# Mutating a nanobody against a nucleotidyltransferase domain

The target was a polymerase beta nucleotidyltransferase domain-containing protein from the Terrabacteria group: MDMYQLTAQKRAEKQQQAITERREKAWRLARTAASLLKEEFGATQVMVFGSLVHPQLFHRRSDIDLAVWGIDESEYYRAVSRLLSLDPDIPFDLVEVVHASPRLREKIEREGHLL

The starting binder was a 126-residue nanobody: EVQLLESGGGEVQPGGSLRLSCAASGFTFSSVPMSWYRQAPGKQREWVSTILPSGRTIYAESVKGRFTISRDNAKNTLYLQMSSLRAEDTAVYYCAAIIRSDGDGPYGFGIFRAYWGQGTLVTVKP

Modelled complex:
Amino acid sequence: MDMYQLTAQKRAEKQQQAITERREKAWRLARTAASLLKEEFGATQVMVFGSLVHPQLFHRRSDIDLAVWGIDESEYYRAVSRLLSLDPDIPFDLVEVVHASPRLREKIEREGHLL
Amino acid sequence: EVQLLESGGGEVQPGGSLRLSCAASGFTFSSVPMSWYRQAPGKQREWVSTILPSGRTIYAESVKGRFTISRDNAKNTLYLQMSSLRAEDTAVYYCAAIIRSDGDGPYGFGIFRAYWGQGTLVTVKP
Repeated sequence: MDMYQLTAQKRAEKQQQAITERREKAWRLARTAASLLKEEFGATQVMVFGSLVHPQLFHRRSDIDLAVWGIDESEYYRAVSRLLSLDPDIPFDLVEVVHASPRLREKIEREGHLL
Repeated sequence: EVQLLESGGGEVQPGGSLRLSCAASGFTFSSVPMSWYRQAPGKQREWVSTILPSGRTIYAESVKGRFTISRDNAKNTLYLQMSSLRAEDTAVYYCAAIIRSDGDGPYGFGIFRAYWGQGTLVTVKP
């Protein structure tokens, strides 16, 4: 491996380490979000799904996809606002499962990880 | 492309008032929920208030009754009128646009992404 190939490899390794660190942070934020939704908003169940549960699909701009049961729909935007305060850089998607399409609900049930 | 510029911060005595402004561009302001957040030194960013496109407002308990969020869609400007200020309100205040990408299904679910301004410092003297 020549000098130029070694420099490119070191950059790729730094990028992969950053993705790994983001994924670990995203898991911590997801668990914090689940506790917040249960304690402040009365959620009965919270799952994470999407790229966070599929590490090979998780990249440096990936989001936290959360599915929630049991919150009052009038509280939805307050919940989103509270979740967005947890981290300035990692976005959340918050899905009220009761309102999800059948296709999305099926995906959540098949691949979701209970928090 | 999304640009948010906060202004109106400064020093104030306890019990005083300030009005923060946030000039917005690069998106359809009138269709986007807008929020204020704040971050005190050494603390986590805290949600303050949100105003929906419908005009509905919601507030954190710590500011309810003291702060008023409003928007002027003709000027693409978000406001936060702060009154009865306390030392614990000292923080950098951030304007946020909560922009939704297209969702799937009949309810239009999508990813919420907050776009942030650079912040404006509010200092309430002890």

All structures and binding outcomes here were computed rather than measured. Numbering is sequential along each chain and follows no antibody scheme.

The site centred on a target helix running through S74 to S85, which the nanobody met with framework residues Y37 and W47 and all three CDR loops. CDR3 also reached a target strand at F92 and D93. Each candidate was built from, and compared with, the best design so far, called the reference.

## 1. F112->Y

The predicted outcome of F112->Y was a large loss of binding. In CDR3, F112 had rested against target Y76, Y77 and V80, with a backbone-to-backbone hydrogen bond to F92. The candidate could not be placed reliably and was dropped. Perhaps the site had no room for a hydroxyl at the ring's tip.

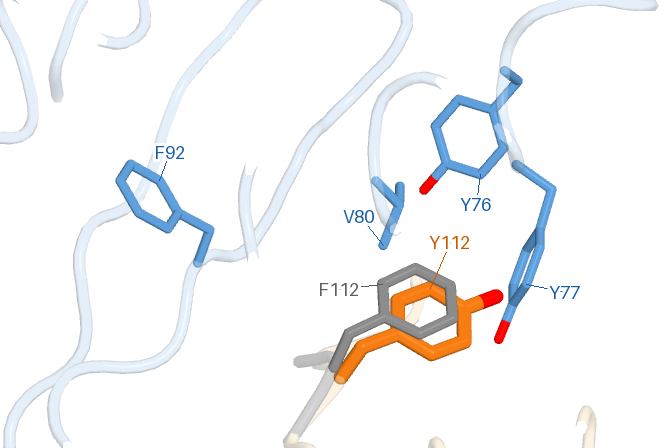
F112->Y, with the old side chain gray, the new one orange, and target Y76, Y77, V80 and F92 blue. Dashes in these pictures mark polar contacts in a single prediction; some don't hold up in repeat predictions, and the text doesn't count them.

## 2. L52->Y/G110->R

With L52->Y/G110->R, predicted binding went down sharply. L52 in CDR2 had lain against target Y77, while G110 in CDR3 had grazed D93. No dependable complex emerged, and the pair was discarded. Either larger side chain might have crowded the interface.

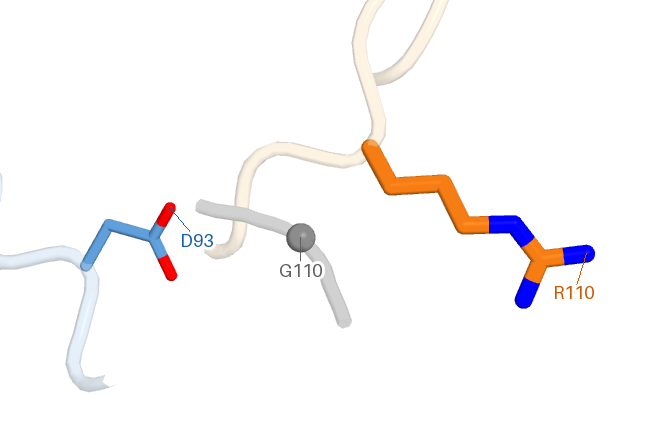
G110->R near target D93, with the candidate overlaid on the reference's pose.

## 3. I111->T

The computed verdict on I111->T was improved binding. Isoleucine had pressed a hydrocarbon side chain against the target's acidic D63 and D93. Threonine hydrogen-bonded to D63 and also contacted P91 and F92. Its hydroxyl probably suited this polar patch better, and the candidate became the reference.

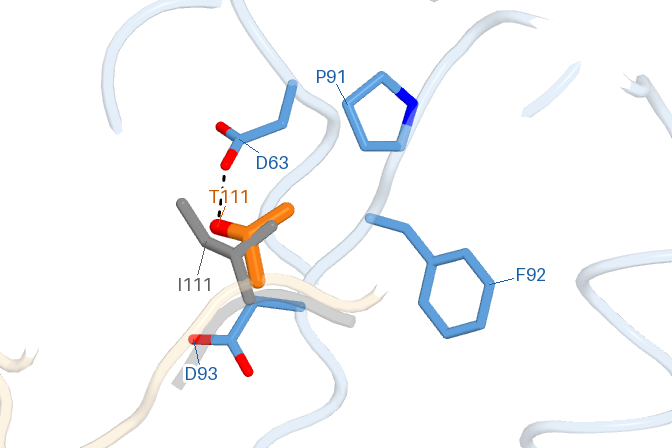
I111->T among target D63, P91, F92 and D93.

## 4. R113->I/A114->M

Relative to the reference, R113->I/A114->M was predicted to bind far worse. In CDR3, R113 had leaned on target P91, and A114 on L84. The candidate had no trustworthy placement and was rejected. Methionine may have overfilled alanine's space, although losing arginine could equally have mattered.

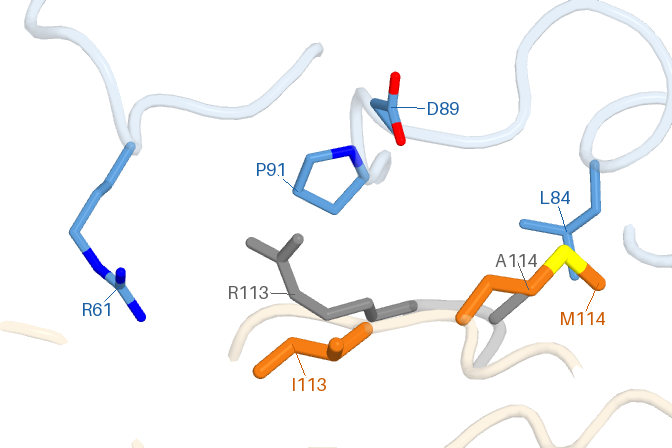
R113->I/A114->M overlaid on the reference's pose, near target R61, L84, D89 and P91.

## 5. F109->Y

The outcome of F109->Y was no real change in predicted binding. F109 in CDR3 had packed against target A100 and L104, whereas tyrosine only brushed D93 and L104. That packing seemed dispensable, but with no gain the reference stood.

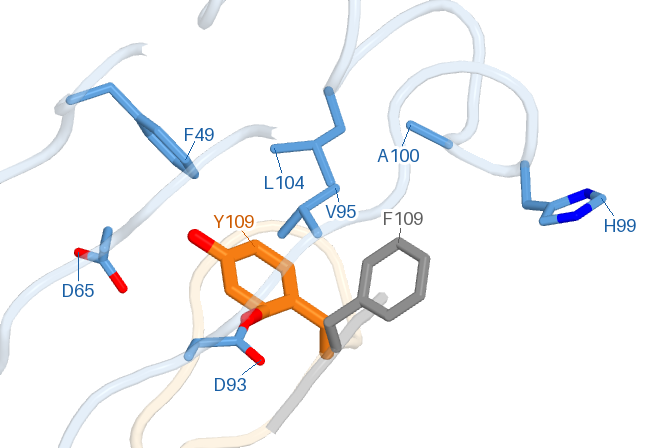
F109->Y with target residues including D93, A100 and L104.

## 6. Y107->T/F109->R

With Y107->T/F109->R, modelled binding went down. Y107 in CDR3 had contacted target L104 and K107, but threonine found no lasting partner. Arginine traded F109's packing for glancing contact with target D93 and V95, and binder W116 lost its packing against target P88. Removing both rings may have loosened the loop, though neither mutation was tested alone. Neither was kept.

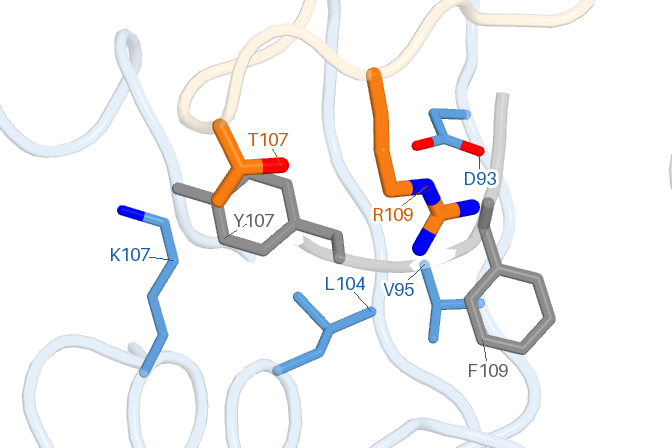
Y107->T/F109->R near target D93, V95, L104 and K107, with the reference overlaid on the new pose.

## 7. Y107->Q

The computed verdict on Y107->Q was essentially unchanged binding, so tyrosine stayed. Glutamine lost contact with target L104 and merely skimmed K107, while binder W116 lost its hydrogen bond and packing with target P88. These contacts apparently contributed little.

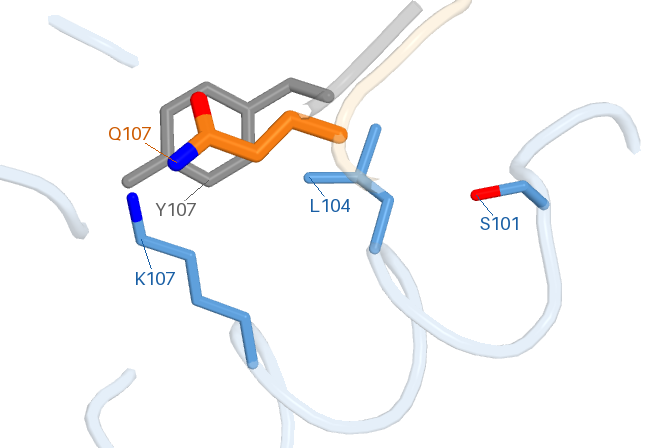
Y107->Q beside target S101, L104 and K107.

## 8. D102->G

Relative to the reference, D102->G was expected to bind better, and it was carried forward. Neither residue at this CDR3 position touched the target consistently, so contacts did not explain the gain. Greater backbone freedom or the removal of a negative charge may have helped.

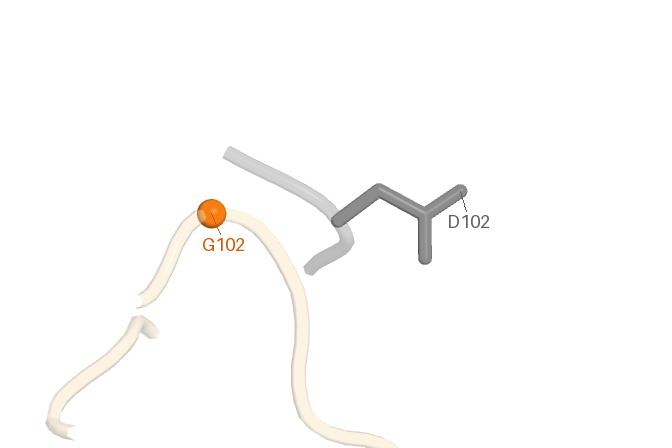
D102->G, with no target residue near enough to draw.

## 9. F109->H

The predicted outcome of F109->H was a gain in binding. Phenylalanine by now lay against target V95, H99 and L104. Histidine retained L104 and both packed against and hydrogen-bonded to D93. Hydrogen bonds also appeared between binder Q44 and the target's L86 backbone, and between the binder's G110 backbone and target D93. A smaller residue may have let the loop settle better. This candidate became the reference.

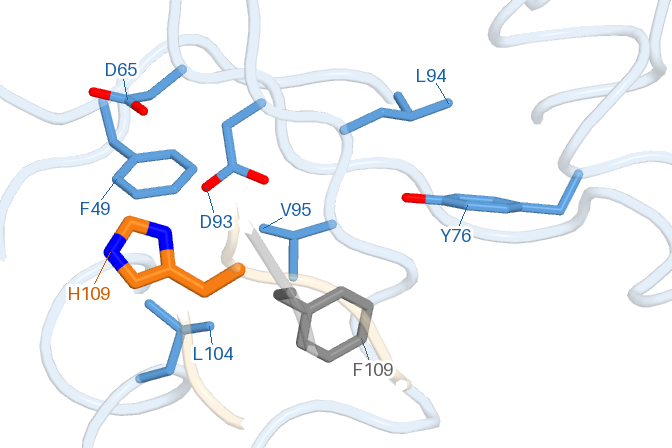
F109->H with target residues including D93, V95 and L104.

## 10. I98->L/F112->W

With I98->L/F112->W, predicted binding went up, and both mutations were kept. Leucine contacted target L84, as isoleucine had. Tryptophan preserved phenylalanine's packing and backbone pairing while adding a hydrogen bond to target Y76, which binder R100 now also bonded. The indole NH may have been better placed than the tyrosine hydroxyl tried earlier, but the gain could be credited only to the pair.

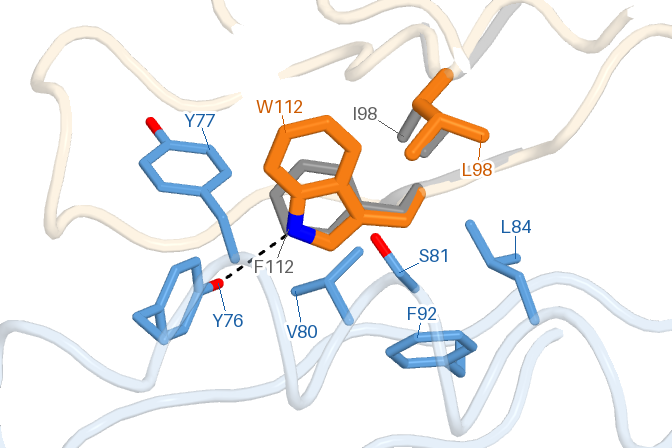
I98->L/F112->W against target Y76, Y77, V80, S81, L84 and F92.

## 11. R56->L

The verdict on R56->L was about the same predicted binding. Arginine in CDR2 had hydrogen-bonded to the backbone of target S74, whereas leucine made no persistent contact. The bond appeared to matter little, and the reference was retained.

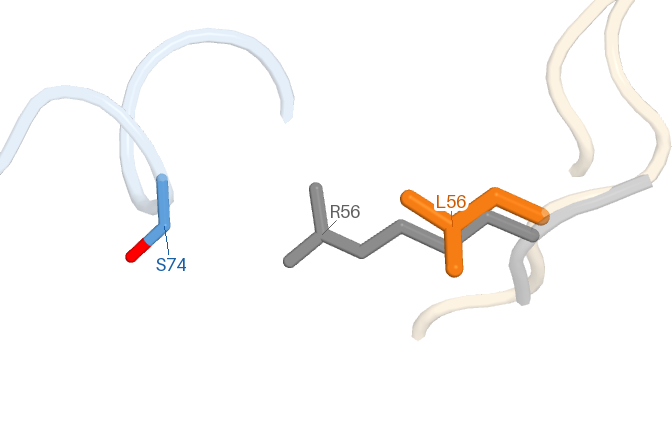
R56->L near target S74.

## 12. Y107->F

Relative to the reference, Y107->F was expected to bind about equally. Tyrosine no longer engaged the target steadily, and phenylalanine settled against target H99 without evident benefit. The mutation was not adopted.

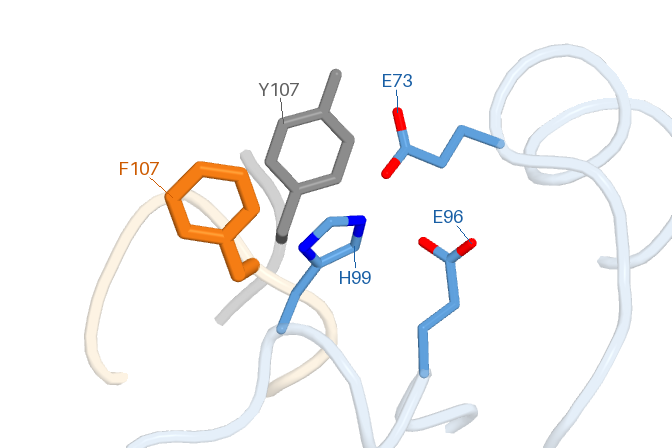
Y107->F near target E73, E96 and H99.

## 13. H109->G

The modelled outcome of H109->G was no real change in binding, so histidine remained. In this reference it packed against target D93 and L104 without its earlier hydrogen bond. Glycine scarcely reached D93, V95 and L104, and binder R100 lost its hydrogen bond to target Y76 and salt bridge to D93. This tolerance suggested that histidine's earlier gain owed more to shedding bulk than to a specific bond.

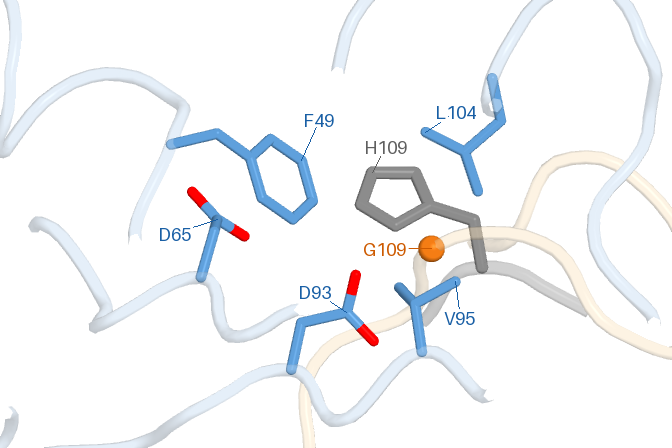
H109->G with target residues including D93, V95 and L104.

## 14. T50->K

With T50->K, predicted binding fell steeply. Threonine in CDR2 had hydrogen-bonded to target S81, which binder Y37 and W47 also contacted. The candidate yielded no reliable complex and was rejected. A long, charged side chain probably could not fit this crowded spot.

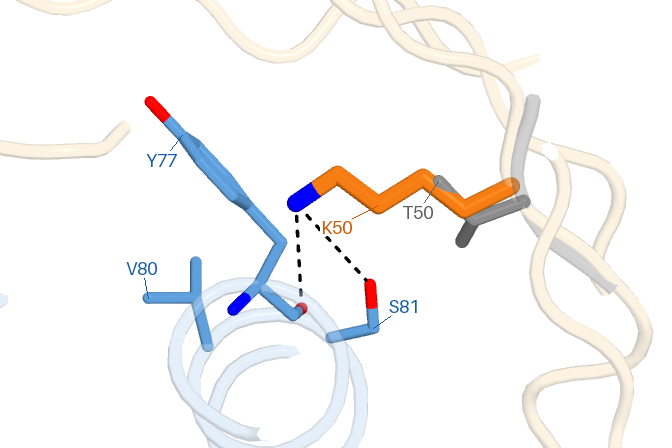
T50->K facing target Y77, V80 and S81.

## 15. P33->L

The computed verdict on P33->L was little change in binding. Proline in CDR1 by now only grazed target Y77. Leucine packed against that ring, and binder L98 gained contact with target S81, but the added packing brought no clear advantage. Proline stayed.

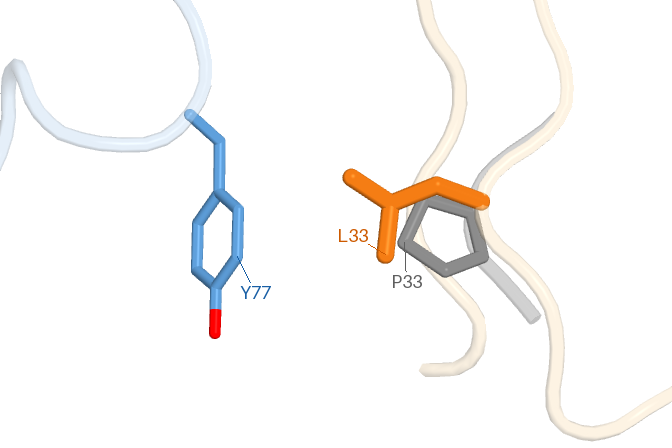
P33->L beside target Y77.

## The resulting design

The best design was candidate 10, carrying I98->L/D102->G/F109->H/I111->T/F112->W, and it was predicted to bind far better than the start.

Its sequence was: EVQLLESGGGEVQPGGSLRLSCAASGFTFSSVPMSWYRQAPGKQREWVSTILPSGRTIYAESVKGRFTISRDNAKNTLYLQMSSLRAEDTAVYYCAALIRSGGDGPYGHGTWRAYWGQGTLVTVKP

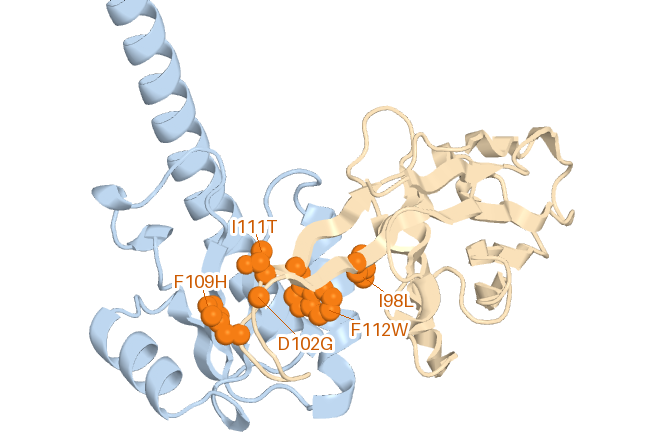
The final complex, with the target pale blue, the binder pale orange and side chains differing from the start as orange spheres.

## What the predictions favored

The predictions favored a binder that covered the target helix and offered polar partners to the nearby aspartates. At binder position 112 they preferred tryptophan, tested only alongside L98, against target Y76, Y77, V80 and F92. They also favored a small hydroxyl side chain at 111 facing target D63, glycine at 102, and histidine or glycine at 109. Binder T50 supplied a short polar partner for target S81, flanked by the aromatic Y37 and W47, which were never varied.

Binder positions 33, 56 and 107 tolerated the single mutations tried. The predictions argued strongly against tyrosine at 112, lysine at 50, and the pairs L52->Y/G110->R and R113->I/A114->M, and less severely against Y107->T/F109->R.